User: The target is a carrier domain-containing protein from Gammaproteobacteria, possibly just one domain of it, and the binder is a nanobody.

Target sequence: MKDKQALAELICRQIREIAPDADTEQLNPDEDMRDELDLDSMDFLRLIEALSRALDVHIPEADFASITHLSKMVDYLSRRLAADT

Starting nanobody: EVQLLESGGGEVQPGGSLRLSCAASGFHLRVYPMSWYRQAPGKQREWVSTITVGGSTEYAESVKGRFTISRDNAKNTLYLQMSSLRAEDTAVYYCAKADSPNSPAPRESDVDYWGQGTLVTVKP

Predicted complex (target, then binder):
Amino acid sequence: MKDKQALAELICRQIREIAPDADTEQLNPDEDMRDELDLDSMDFLRLIEALSRALDVHIPEADFASITHLSKMVDYLSRRLAADT
Amino acid sequence: EVQLLESGGGEVQPGGSLRLSCAASGFHLRVYPMSWYRQAPGKQREWVSTITVGGSTEYAESVKGRFTISRDNAKNTLYLQMSSLRAEDTAVYYCAKADSPNSPAPRESDVDYWGQGTLVTVKP
């Protein structure tokens, strides 16, 4: 459980590095972050690539559509980290 | 239960090398900045090195060029490779976990878990 909150914090930091104007503090974790934060497709790809590097996790393109919400991305990454143990 | 278990300490001659390991359980160490600290007899604990989320590394000036921090994410293990050891490197070495991925890792106040330590002795 501690890792899930940490993952959410890390995701929000990466978003702010890509889009400094994004208001991640008001982000609804159950809404599509691209719509909520006005991120284009390049921004989202950059986020995926940044998270893949930071966490040393491969994220297949087939999974991108299932992780467009903060809550789903946190759960996804948590499952991927658990699989490595 | 979070645990940090250091190993690899021992006695070594000046100029020698040792590799310290820190096995982590109860969390994924790749999600947090991880650090090594050390405490020599009669001295305050001092920061040695940090590896950040994403893999950037920082070192105290006294160890730059001689020590290398690394981690193996699959084994959930942090390492400190020490070379060109000197008498002043004699200390108990501690593994430290930061409390969040965004913590500035050199500060002890941001450490939420410590290992028990492993003793490194560089013989005179």

Where is the site?

Reply: It is mostly helical, with nonpolar target residues A6, L7, L10, A54, L55 and L81 alongside charged K2, D3, E9, R13, D56 and D84. Numbering runs sequentially along each chain, without an antibody scheme. All structures and binding outcomes here are computed, not measured.

User: With D99K and D110E, does the binder become less sticky toward the target?

Reply: No, it is predicted to become stickier, and both edits are kept. Neither CDR3 position has a steady target contact before or after, so contacts don't explain the gain.

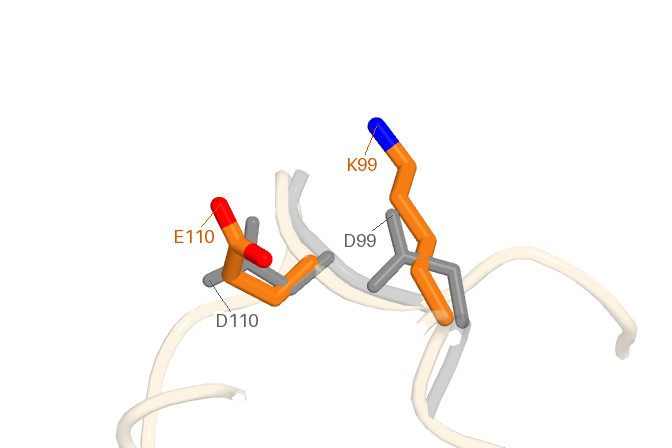
D99K and D110E, old side chains gray and new ones orange, with no target residue (blue in close-ups) near enough to draw. The close-ups each come from a single predicted structure, whose polar contacts are dashed; the discussion ignores those that don't recur across predictions.

User: Does N102F weaken or strengthen the association?

Reply: Neither, by prediction, so the running best stands. In CDR3, N102 touches and hydrogen-bonds to target R13. Phenylalanine trades that bond for packing against target E9, L10 and R13. Elsewhere, binder Y113 gains a hydrogen bond to target K2, while binder S100 loses one to E9.

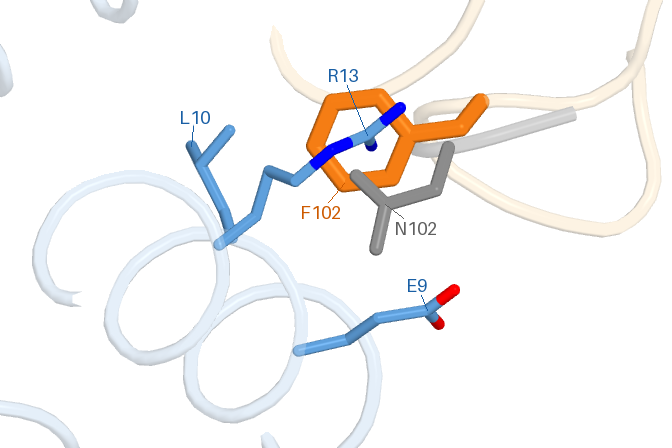
N102F beside target E9, L10 and R13.

User: Is P106F with R107T better, worse or a tie?

Reply: A predicted tie, and neither is kept. These CDR3 positions lack lasting target contacts in either version.

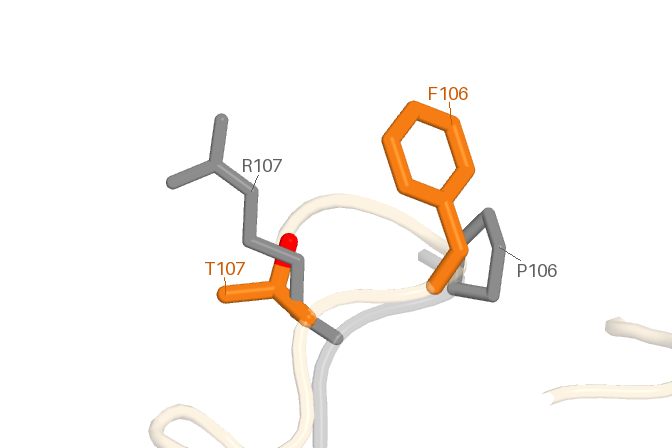
P106F and R107T, with no target residue close enough to draw.

User: With R30Y, would the complex be more or less stable?

Reply: Far less stable, as modelled, so R30 stays. This CDR1 arginine hydrogen-bonds to the target backbone at L55 and D56, rests against L55 and L81, and forms a salt bridge with D84. The variant cannot be placed reliably, plausibly because tyrosine lacks arginine's charge and multiple hydrogen-bond donors.

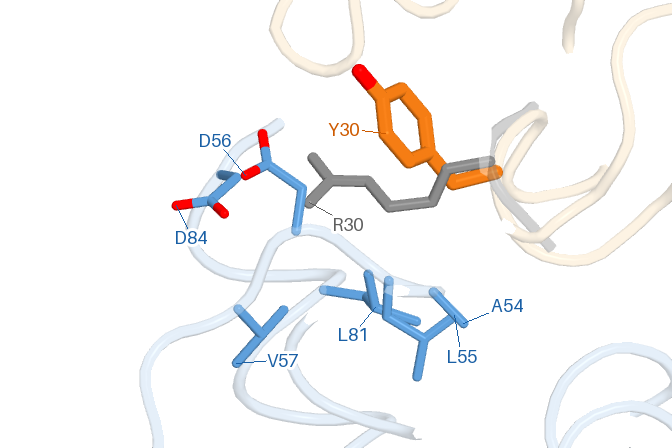
R30Y near target L55, D56, L81 and D84.

User: Say whether H28I with T52I raises binding.

Reply: It does in the prediction, and both join the running best. In CDR1, I28 retains histidine's backbone hydrogen bond to target D3 and contact with L81, and adds packing against D3. Position 52 in CDR2 makes no steady contact either way. A snugger fit at 28 may help, but this trial doesn't separate the edits.

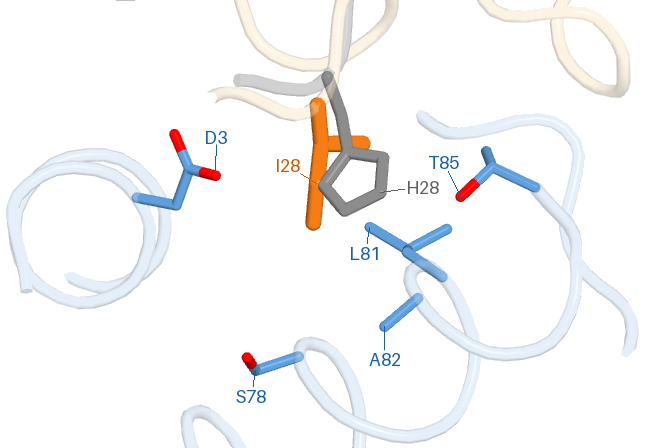
H28I near target D3, S78 and L81.

User: On this running best, does N102F make the binder less sticky?

Reply: No, it is computed to be stickier, and F102 is kept. Again the hydrogen bond to target R13 gives way to packing across E9, L10 and R13, whose side-chain carbons can accommodate a ring. The same edit ties without H28I and T52I, so background seems to matter, though the local contacts don't explain why.

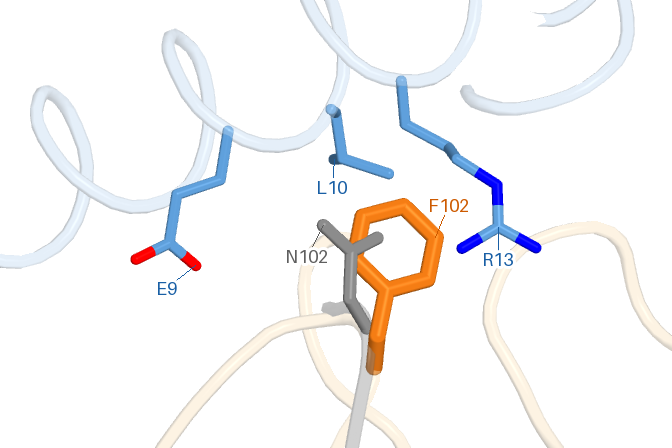
N102F with target E9, L10 and R13.

User: Does P101N weaken or strengthen the association?

Reply: It greatly weakens the predicted association and is dropped. In CDR3, P101 lies against target A6, E9 and L10. Asparagine hydrogen-bonds to the A6 backbone but packs only against L10, while binder Y32 gains contacts with target D3. These additions apparently cannot replace proline's fit or rigidity.

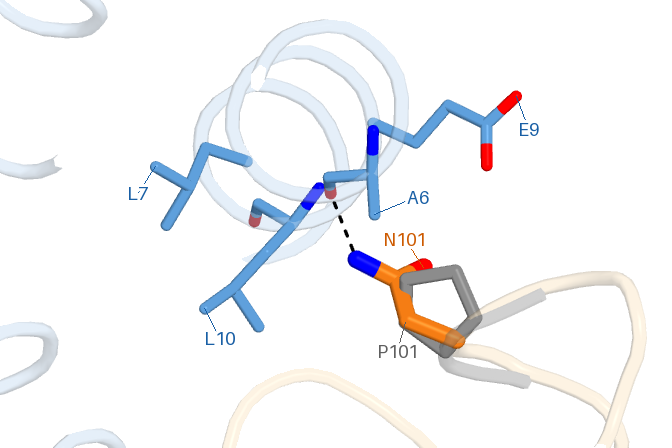
P101N beside target A6, E9 and L10.

User: Tag F27N with V31E as better, worse or a tie.

Reply: Far worse by prediction, so neither CDR1 edit stays. F27 only grazes target D3, whereas V31 sits against A6 and L7. The variant has no dependable bound arrangement. Charge on that nonpolar patch is a plausible cause, though F27N may contribute.

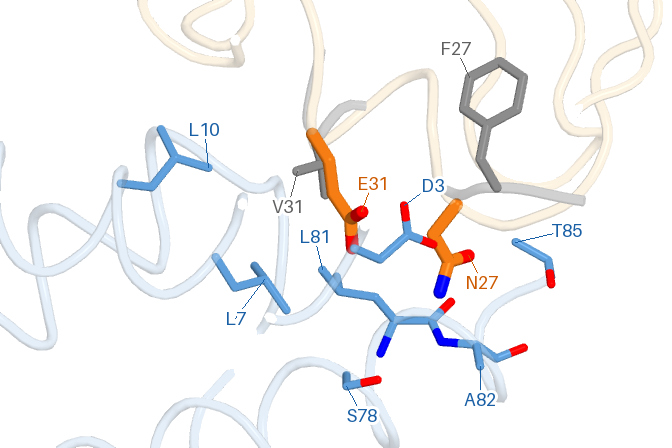
V31E and F27N overlaid on the earlier design's pose, near target D3, L7, L10 and L81.

User: If I28H and P33A went in, would the complex be more or less stable?

Reply: Much less stable, as computed, and both are dropped. H28 keeps the backbone bond to target D3 and the L81 contact, but swaps D3 packing for another hydrogen bond. Position 33, also in CDR1, has no steady contact either way. Binder Y32 gains packing against D3, and binder D112 loses its salt bridge to target K2. Removing proline might also loosen the loop.

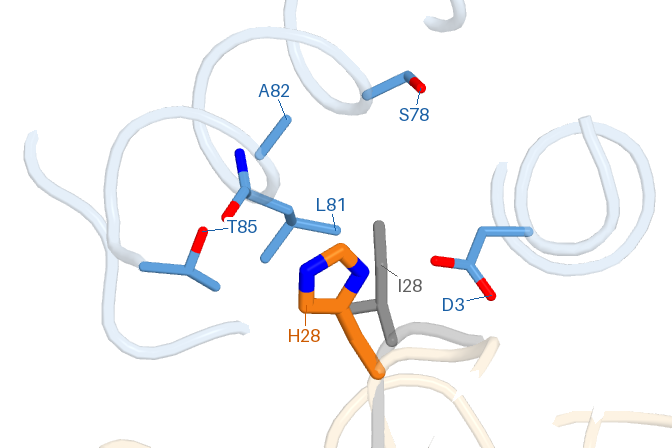
I28H near target D3, S78 and L81.

User: Say whether V53W raises binding.

Reply: It doesn't; it lowers predicted binding, so V53 stays. This CDR2 valine touches target L10 and A54. Tryptophan keeps both and reaches Q14, but binder P101 loses contact with target E9. The bulk may nudge neighboring contacts out of place.

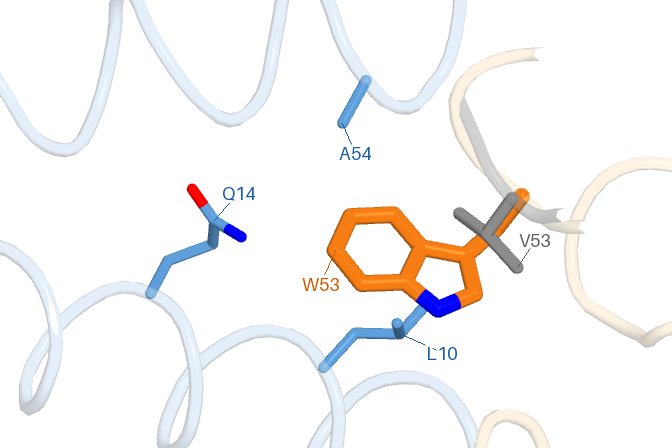
V53W beside target L10, Q14 and A54.

User: With F27H and G54I, does the binder become less sticky?

Reply: Yes, far less sticky in the prediction, and neither is kept. Binder F27 brushes target D3, while G54 in CDR2 bonds backbone to backbone with target A54. The variant's placement is uncertain. A branched side chain might disrupt geometry that glycine permits, but that edit isn't isolated.

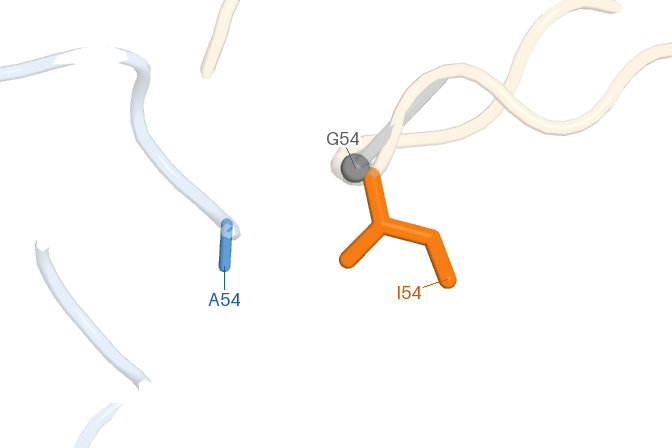
G54I overlaid on the earlier design's pose, beside target A54.

User: Do Y32M and P101R weaken or strengthen the association?

Reply: They sharply weaken it, as modelled, and are discarded. In CDR1, Y32 hydrogen-bonds to target D3 and touches A6, which binder P101 also covers. No reliable arrangement emerges. Methionine lacks tyrosine's hydroxyl and arginine is much longer than proline, so either could be responsible.

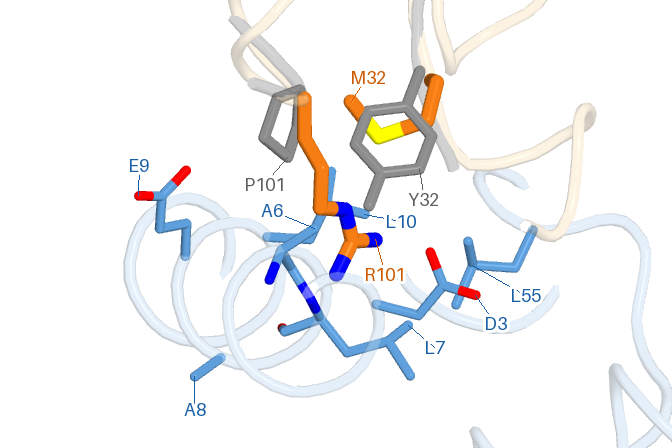
P101R and Y32M overlaid on the earlier design's pose, near target D3, A6, E9 and L10.

User: Is I28K with F102W better, worse or a tie?

Reply: Predicted to be far worse, so the running best stands. The variant's contacts are uncertain. Lysine brings charge where I28 meets target D3 and L81, and tryptophan may be too large for F102's place against E9, L10 and R13.

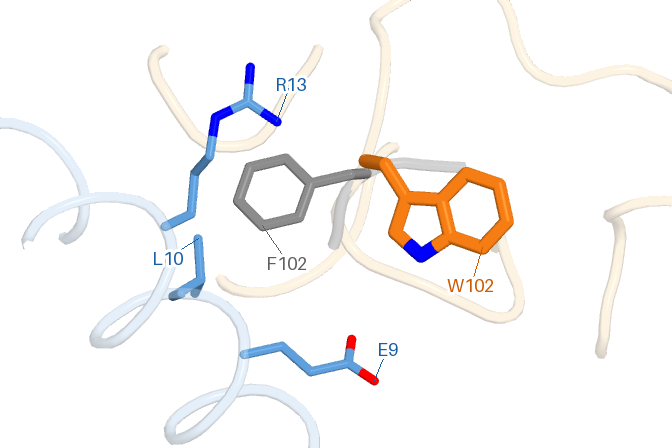
F102W overlaid on the earlier design's pose, near target E9, L10 and R13.

User: With F27S and Y113R, would the complex be more or less stable?

Reply: About equally stable by prediction, and neither is adopted. S27 turns a glancing contact with target D3 into a hydrogen bond, and binder Y32 gains D3 packing. In CDR3, R113 loses tyrosine's faint contact with target K2.

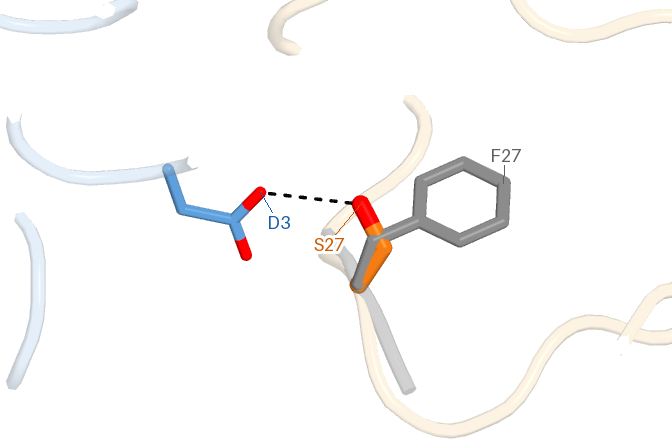
F27S beside target D3.

User: Say whether Y113E raises binding.

Reply: It doesn't; predicted binding is flat, so Y113 remains. Tyrosine only skims target K2, and glutamate forms no steady contact despite its complementary charge.

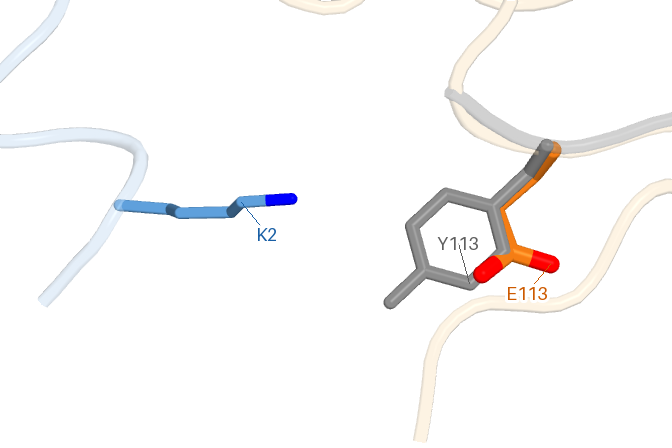
Y113E near target K2.

User: With I28N and P101F, does the binder become less sticky?

Reply: Yes, it is expected to be much less sticky, and both are dropped. The variant has no trustworthy placement. Polar asparagine may suit target L81 less than isoleucine does, and phenylalanine may crowd proline's spot on A6, E9 and L10.

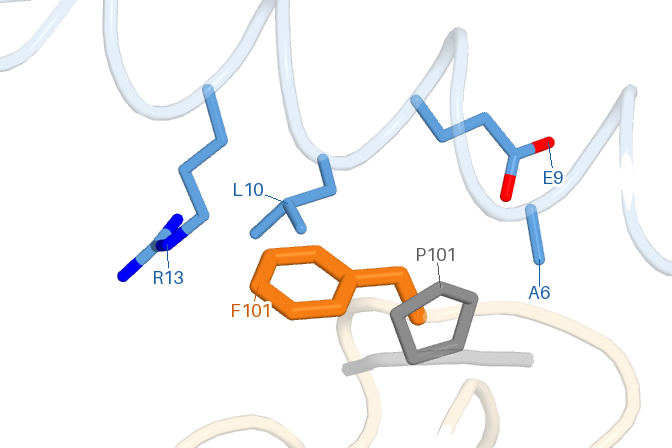
P101F near target A6, E9, L10 and R13.

User: Do G54K and P101A weaken or strengthen the association?

Reply: They greatly weaken the computed association, and neither is kept. The new contacts can't be established. Lysine could disturb glycine's backbone bond to target A54, while alanine offers less packing surface and rigidity than proline against A6, E9 and L10.

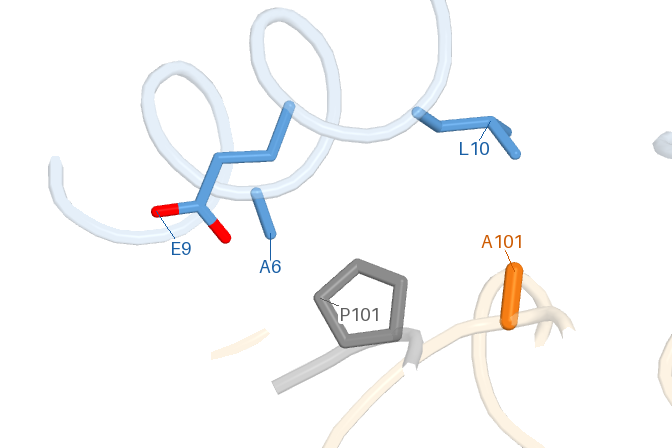
P101A beside target A6, E9 and L10.

User: Which design is best overall?

Reply: The one carrying H28I, T52I, D99K, N102F and D110E. It is predicted to bind far better than the start, with a confidently modelled interface.

Final sequence: EVQLLESGGGEVQPGGSLRLSCAASGFILRVYPMSWYRQAPGKQREWVSTIIVGGSTEYAESVKGRFTISRDNAKNTLYLQMSSLRAEDTAVYYCAKAKSPFSPAPRESEVDYWGQGTLVTVKP

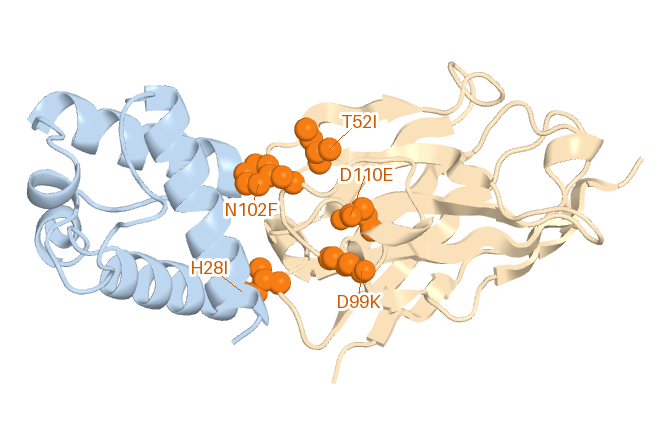
The final complex, target pale blue and binder pale orange, with side chains that differ from the start as orange spheres.

User: What does this target want from a binder?

Reply: The predictions favor closely fitted nonpolar side chains on its helices: binder I28 on target D3 and L81, V31 on A6 and L7, V53 on L10 and A54, P101 on A6, E9 and L10, and, in this background, F102 on E9, L10 and R13.

The favored design also has polar anchors: binder R30 to target D84 and the L55 and D56 backbone, Y32 to D3, G54 to the A54 backbone, framework N73 to D56, and D112 to K2. Binder positions 106, 107 and 113 tolerate the edits tried.

The predictions disfavor tyrosine at binder position 30, tryptophan at 53 and asparagine at 101. Paired edits warn, less conclusively, against polar residues at 28, charge at 31, a larger ring at 102, and replacing Y32, P33, G54 or P101. An added hydrogen bond or contact is not enough by itself to improve predicted binding.